Nanobody substitutions against HPr

The target was the phosphotransferase system phosphocarrier protein HPr from Desulfovibrionaceae.

Target sequence: MNSQATRHEDSGEPPAVLRHVCVLDEMGLHARPAARLAQEAQKFSADIRLVSGKQEVDAKSILDILTLAVGNGAKVAIKAVGEDAEEAIEHLERLFRNKFQED

Starting nanobody, numbered sequentially along the chain: QVQLQESGGGLVQAGGSLRLSCAASERIDGNYVIGWFRQGPGKEREFAAAISWDFGFTYYADSVKGRFTISRDNDKNTVYLQMNSLKPDDTAVYYCAAVSATYTVYFNRPKYYDYWGQGTQVTVSS

In silico complex, binder last:
């Protein structure tokens, strides 16, 4: 990975990374998936947000995640800003894909 | 394959307003992010604003926040950039661009966008 190349493309704005995911859990982002998502998001230094419609919430806060009230089949965007943002988004996307289940 | 065409550029006095349009040649997939970038004289291309097509949420560079508004019209396959309170420093060629967010994207980085328009000139006189 070449960090110098990425700096030439950053016109004073921090890198911001986005990924679209789908809520596959039959019960939606209820308490158990929300807790797992927040716990895993807290492992990263990046500012991580979940976006649904006009709502944008802190992915590291269980209560914030629950305010989205998203159900099965909902499309959600993960937005991350920070040094480990890409790693964070890839990790969290895997959680959505495997329905927040233990590996 | 998506082709993008910007329009609405021109000459405007400082403090004025201008609205740019970016029309897509084909229906835009709901997973796309559409961004506006600009390149001023002697400067590198820089991020101005982006919108997520399906979700409708928006992002702005600090230099334009509060003055520029990005929006979309689903029926016309078009993205707009409303530019208010224009300053001479806003003088640039403005480009619209598109990328699919099915994969992880750096939406404020020009190299991650797959489709680009040819640009429209905006000149703000003092």
């Amino acid at each position: 990975m070449n960090s110098q190349a990425t700096r030439h493309e950053d016109s004073g704005e921090p890198p911001a990374v986005l990924r679209h995911v789908c809520v596959l859990d039959e019960m939606g982002l209820h308490a158990r998936p929300a807790a797992r998502l927040a716990q895993e998001a807290q492992k990263f230094s990046a500012d991580i947000r979940l976006v649904s419609g006009k709502q944008e919430v802190d992915a590291k806060s269980i209560l914030d995640i629950l305010t989205l009230a998203v159900g099965n089949g909902a499309k959600v965007a993960i937005k991350a800003v920070g040094e480990d943002a890409e790693e964070a988004i890839e990790h969290l996307e895997r959680l959505f894909r495997n329905k927040f289940q233990e590996d | 394959q998506v082709q993008l065409q910007e329009s609405g550029g021109g000459l405007v006095q400082a403090g004025g307003s201008l609205r740019l349009s970016c029309a897509a040649s084909e229906r835009i997939d709901g997973n796309y992010v559409i961004g506006w970038f600009r390149q001023g004289p002697g400067k590198e291309r820089e991020f101005a604003a982006a919108i997520s097509w399906d979700f409708g949420f928006t992002y702005y560079a600090d230099s334009v926040k509060g003055r520029f508004t990005i929006s979309r019209d689903n029926d016309k396959n078009t993205v707009y950039l409303q530019m208010n309170s224009l300053k001479p420093d806003d003088t640039a060629v403005y480009y619209c661009a598109a990328v699919s967010a099915t994969y992880t994207v750096y939406f404020n980085r020009p190299k991650y966008y797959d489709y680009w328009g040819q640009g429209t000139q905006v000149t703000v006189s003092s």

Nothing was measured at the bench: every structure and every effect on binding is a model's prediction.

Step 1. G30S added a small hydroxyl side chain to CDR1. The starting nanobody could not be placed reliably on the target, so G30 had no assignable contacts. The G30S variant was predicted to bind the target better and became the incumbent. The complex now had a defined arrangement, with S30 just grazing target H20 and K75. Such light contact hardly explained the gain. Serine allows fewer backbone conformations than glycine, so it may have helped by steadying the loop.

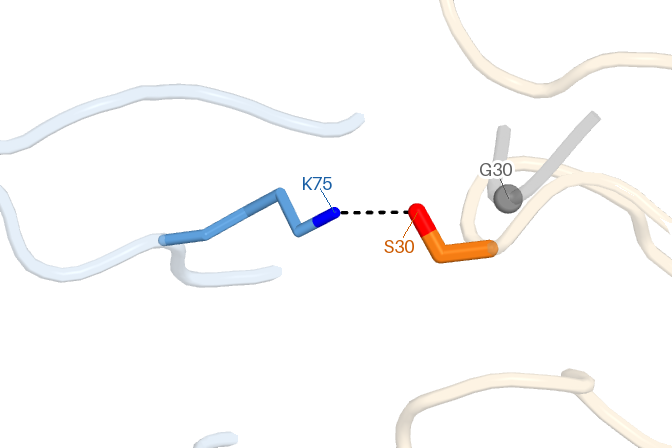
G30S near target K75, with the old side chain in gray, the new one in orange and target residues in blue. Throughout, dashed lines are the polar contacts of just the one model drawn; the text goes by what most predictions agree on, which may be fewer bonds.

Step 2. N31L replaced a CDR1 asparagine that lay against target H20 and hydrogen-bonded to it. With the incumbent as the baseline, N31L lowered predicted affinity, and it was dropped. The variant had no dependable placement, so its contacts could not be read. Leucine is close to asparagine in size but entirely nonpolar, and it probably suited this spot beside a polar histidine ring poorly.

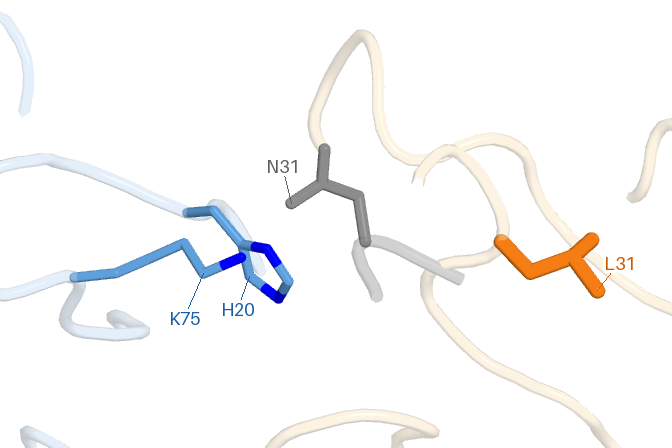
N31L with target H20 and K75, the variant superposed on the earlier design's pose.

Step 3. Y103F removed the hydroxyl from a CDR3 tyrosine that only brushed target L18 and R19. With Y103F, the binder was expected to engage the target much as before, and Y103 was retained. F103 brushed the same residues, while elsewhere the backbone of binder D62 lost its hydrogen bond to target E13. Neither that bond nor the tyrosine hydroxyl appeared to contribute much.

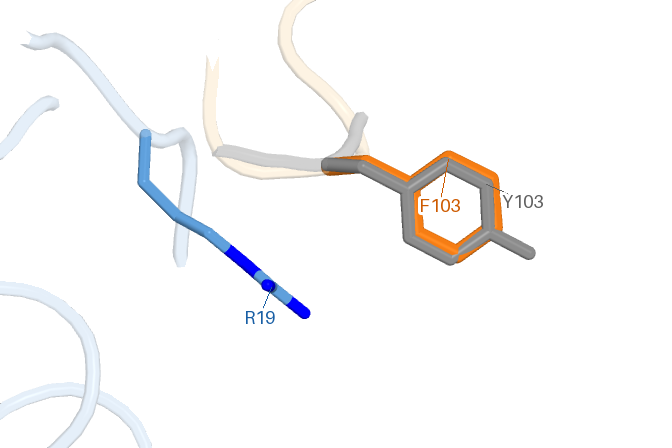
Y103F shown with target R19.

Step 4. V105P changed a CDR3 valine that rested on target L18 and shared a backbone-to-backbone hydrogen bond with it. Relative to the incumbent, the variant's modelled binding was sharply reduced, and it was discarded. No credible complex emerged. Target L18 lies in a strand, and pairing with a strand requires an extended backbone with its hydrogen-bonding groups available. Proline has no amide hydrogen and restricts the backbone angles, which likely disrupted the pairing.

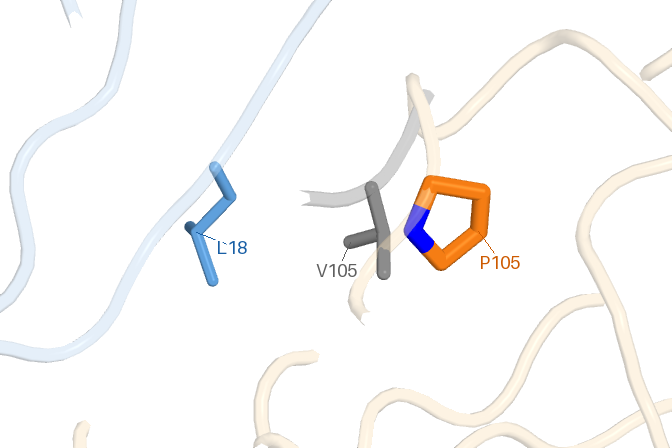
V105P with target L18, the variant superposed on the earlier design's pose.

Step 5. T104D altered the neighboring CDR3 threonine, which hydrogen-bonded to target R19 and sat against target V17 and I89. Introducing T104D greatly decreased predicted affinity, so the incumbent stood. The model could not settle on a position for the variant. An aspartate might in principle pair with R19, but here it would also bring a charge up against nonpolar side chains and close to target E86 and E90. Threonine probably fitted because it offers both a hydroxyl and a methyl on a compact, branched side chain that favors extended backbones.

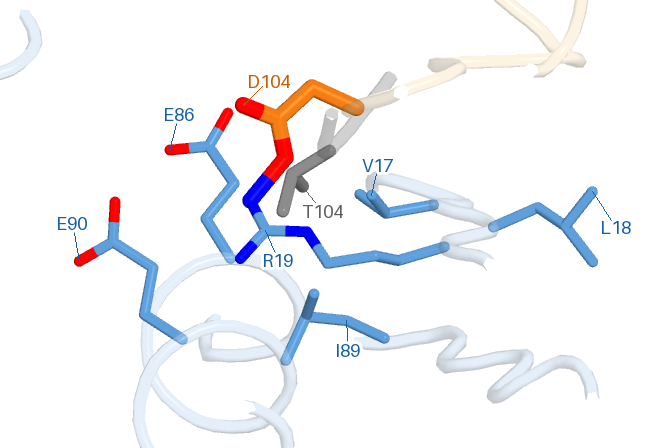
T104D among target V17, L18, R19, E86, I89 and E90.

Step 6. D54E lengthened a CDR2 aspartate that formed a salt bridge with target K75. With D54E in place, the incumbent was outperformed in predicted binding, and the variant took over. E54 kept the salt bridge and also lay along the K75 side chain, although the backbone hydrogen bond from binder D62 to target E13 disappeared. The extra methylene plausibly gave the acid more reach and more contact surface while preserving its charge.

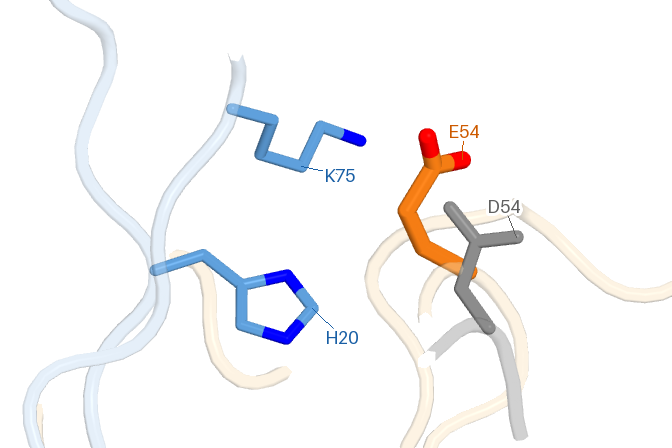
D54E beside target H20 and K75.

Step 7. F55Q replaced a CDR2 phenylalanine nestled among target H20, S52, K75, V76 and A77. The F55Q variant was predicted to bind the target far worse and was not kept. It could not be positioned with any certainty. The ring had covered a broad patch on the target's strands, and a narrower, flexible, polar glutamine was presumably unable to cover the same surface.

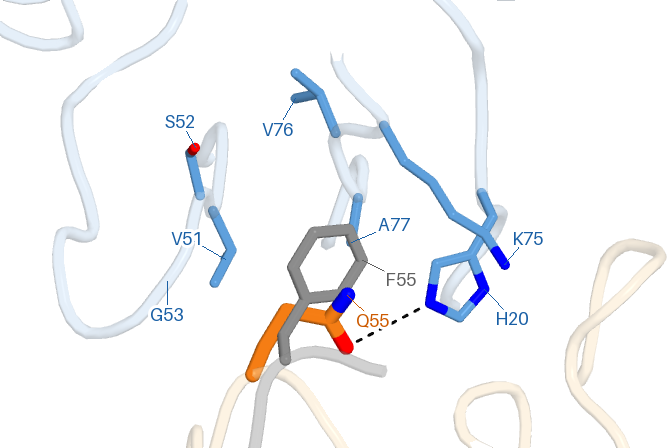
F55Q with target H20, V51, S52, G53, K75, V76 and A77.

Step 8. T104F put an aromatic ring in place of the CDR3 threonine, which in the current incumbent hydrogen-bonded to target R19 and touched target I89. Against that baseline, T104F lowered computed affinity steeply, and T104 stayed. The variant yielded no trustworthy complex. Phenylalanine is nonpolar like I89, but it could not supply the hydrogen bond and was probably too large for the space between the target's strand and helix.

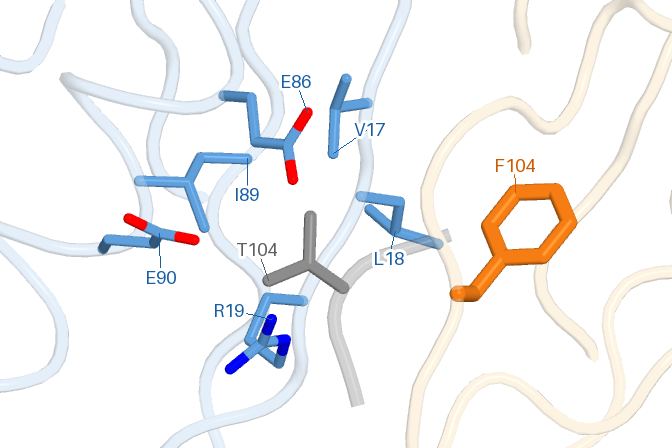
T104F with target V17, L18, R19, E86, I89 and E90.

Step 9. T104Y tested tyrosine in place of the same threonine, with its bond to target R19 and its contact with target I89. Carrying T104Y, the binder was expected to engage the target far less readily, and the substitution was dropped. Again the binding arrangement was unresolved. A hydroxyl at the far end of a ring was evidently no replacement for one close to the backbone. Taken together, the aspartate, phenylalanine and tyrosine results suggested a site that needed a small, uncharged residue with threonine's shape.

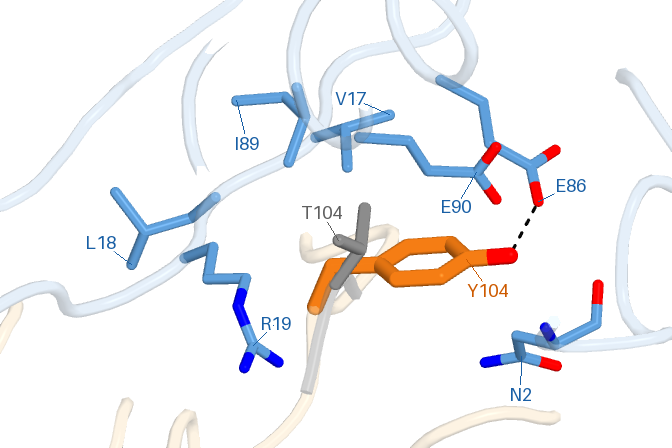
T104Y with target N2, V17, L18, R19, E86, I89 and E90.

Step 10. N31S shortened the CDR1 asparagine, which by this point hydrogen-bonded to both target H20 and K75. The predicted effect on binding was an improvement, and the variant became the incumbent. S31 only skimmed H20. Binder S30 lost a hydrogen bond it had been making to K75, and binder E54 no longer lay along that lysine, while binder D62 regained its backbone bond to target E13. These contacts did not readily explain the gain. Given the leucine result, position 31 may have favored a small polar residue that left the surrounding loops room to settle, with the asparagine's hydrogen bonds being dispensable.

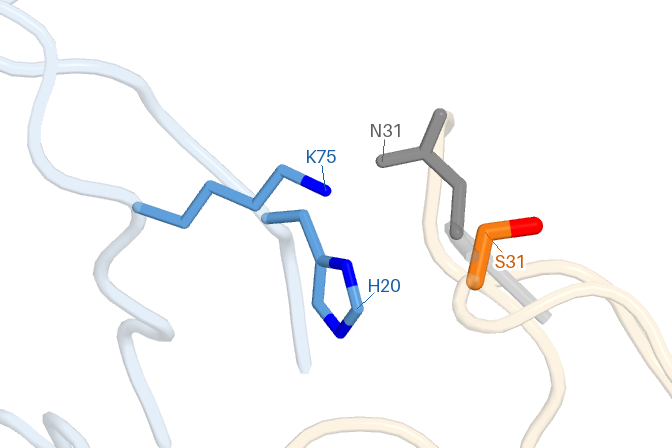
N31S next to target H20 and K75.

Step 11. Y106T exchanged a CDR3 tyrosine that contacted target P15, V17 and E86 and hydrogen-bonded to E86. Introducing Y106T increased modelled affinity, and it was carried forward. T106 still touched P15 and V17 and still bonded to E86, giving up only the ring's wider contact with the glutamate. Elsewhere, binder N108 came to rest on target P15, and binder D62 on target E13. Threonine apparently did the essential work with less bulk, which may have let this end of CDR3 sit closer to the target.

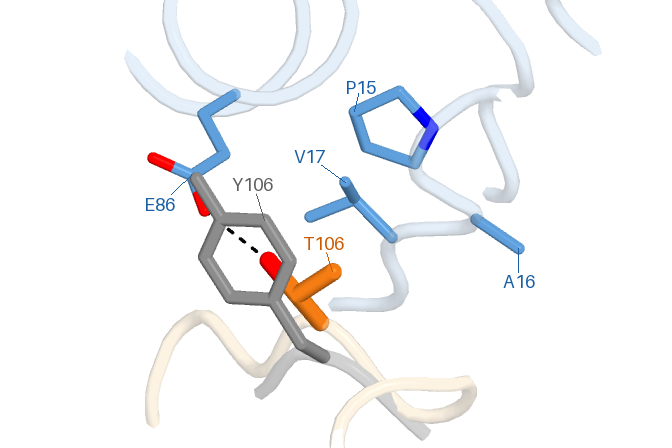
Y106T with target P15, A16, V17 and E86.

Step 12. K111R swapped one positive residue for another at a CDR3 position with no persistent target contact. With K111R in place, the incumbent was roughly matched in predicted binding, and K111 was kept. R111 made no lasting contact either. A substitution that preserved the charge and lay outside the contact surface probably had little to act on.

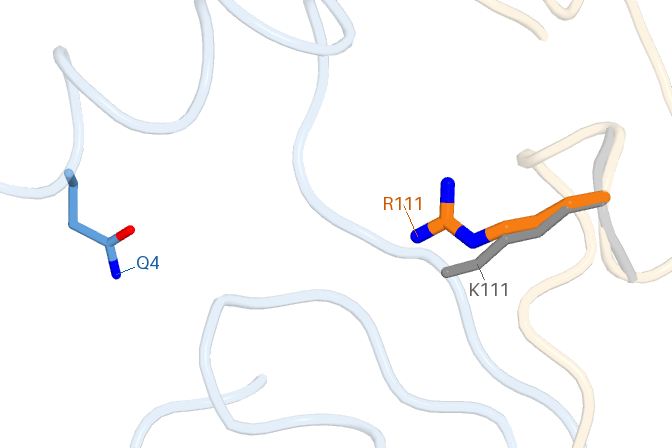
K111R shown with target Q4.

Step 13. Y103H placed a smaller, more polar ring at the CDR3 position where tyrosine grazed target L18 and R19. The Y103H variant was predicted to bind about as well as the incumbent and was not adopted. H103 made the same marginal contacts. Since tyrosine, phenylalanine and histidine behaved alike, the kind of ring seemed unimportant here, though no nonaromatic residue was tried.

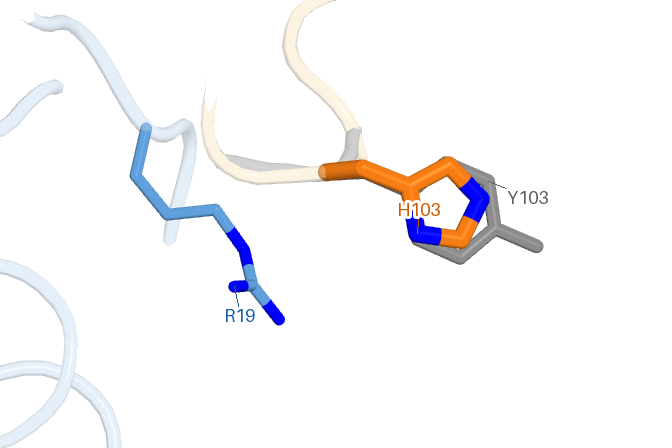
Y103H shown with target R19.

Step 14. S30Q extended the CDR1 serine, which was in faint contact with target H20 and K75. Compared with the incumbent, S30Q kept computed affinity near baseline, and S30 remained. Q30 brushed H20 alone. The similar results for a short and a long polar side chain fitted the idea that the earlier gain came from replacing glycine, more than from any particular serine contact.

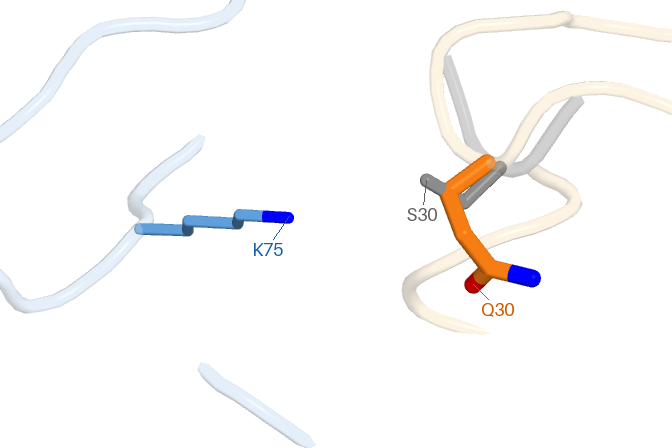
S30Q near target K75.

Step 15. F55L substituted an aliphatic side chain for the CDR2 ring that covered target H20, V51, S52, K75, V76 and A77. With F55L, the binder was expected to engage the target much less readily, and the variant was set aside. L55 reached only H20 and V51. Binder F57 lost contact with V51, and binder A101 stopped resting on H20, although its backbone gained a hydrogen bond to that residue. Being nonpolar was apparently not enough. As with glutamine, the likely shortfall was the absence of a broad, flat ring spanning the patch.

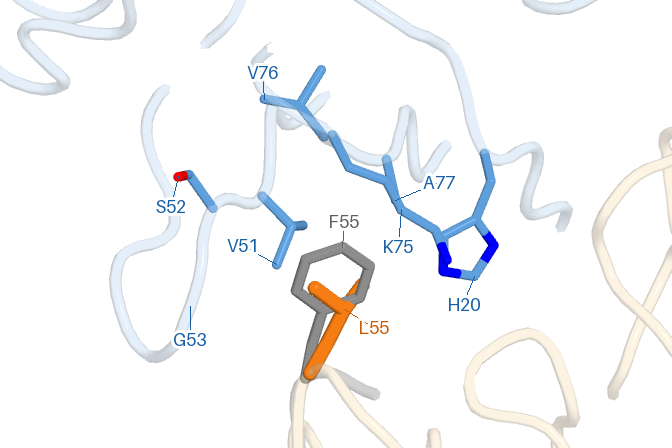
F55L with target H20, V51, S52, G53, K75, V76 and A77.

Step 16. F107W enlarged a CDR3 phenylalanine that lay against target A16, V17, L18 and K79 and paired with A16 through a backbone-to-backbone hydrogen bond. The predicted effect on binding was a large reduction, so F107 stayed. W107 preserved the backbone bond and the contact with A16 but no longer met V17, L18 or K79. Binder Y59 lost target V81, while binder F57 picked up target A77. The indole was probably too large to seat where the phenyl ring had, and may have disturbed the adjacent CDR2 aromatics.

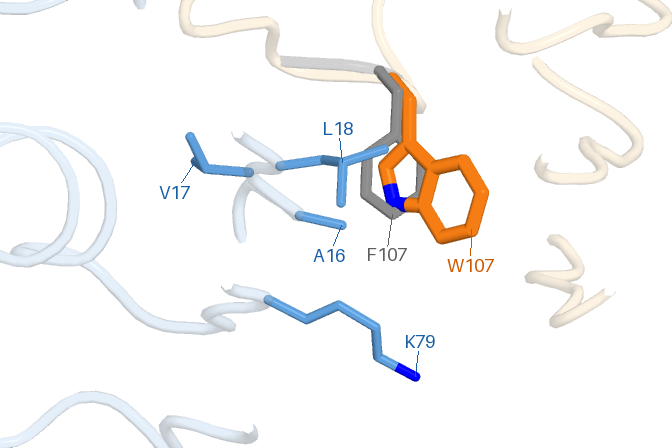
F107W with target A16, V17, L18 and K79.

The best design overall came from step 11 and carried G30S, N31S, D54E and Y106T. It was predicted to bind far better than the starting nanobody, and its interface was modelled with confidence.

Final sequence: QVQLQESGGGLVQAGGSLRLSCAASERIDSSYVIGWFRQGPGKEREFAAAISWEFGFTYYADSVKGRFTISRDNDKNTVYLQMNSLKPDDTAVYYCAAVSATYTVTFNRPKYYDYWGQGTQVTVSS

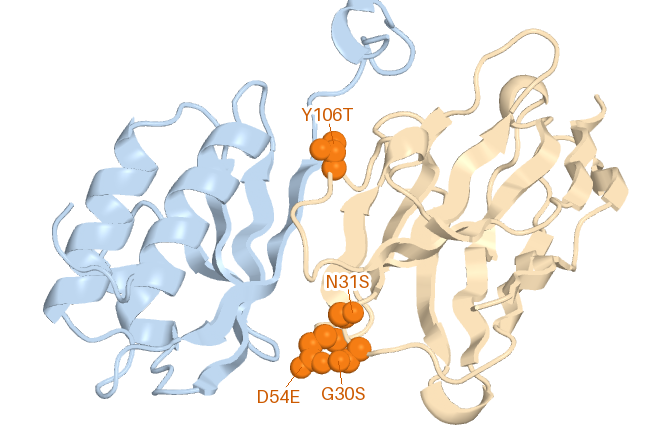
The whole final complex, with the target in pale blue, the binder in pale orange and the side chains that differ from the start as orange spheres.

The predictions favored a binder whose CDR3 ran alongside the target strand from A16 to H20, with binder A101, V105 and F107 pairing backbone to backbone with target H20, L18 and A16. Proline at binder position 105 was strongly disfavored. Threonines suited the side facing the target helix: binder T104 bonded to target R19 and touched I89 and E90, while binder T106 bonded to target E86 and touched P15 and V17. Aspartate, phenylalanine and tyrosine all fared badly at 104, and threonine did better than tyrosine at 106.

On the face of the target's strands, the predictions favored closely fitted phenyl rings. Binder F55 spanned target H20, V51, S52 and K75 to A77, where neither leucine nor glutamine could stand in. Binder F107 covered target A16 to L18 and K79, where tryptophan appeared too large. Binder F57 and Y59 added aromatic cover, and binder E44, D62, N108, R109 and Y112 made polar contacts around the edge, but none of these was varied.

Near target H20 and K75, the predictions favored serine or glutamine at binder position 30, serine at 31 and glutamate at 54. In the final model E54 rested on H20, so its earlier salt bridge to K75 was not a fixed feature. Positions 103 and 111 tolerated the conservative substitutions tried. The main things to avoid were glycine at 30, leucine at 31, a disrupted CDR3 backbone, charge or bulk at 104, and the tested departures from phenylalanine at 55 and 107.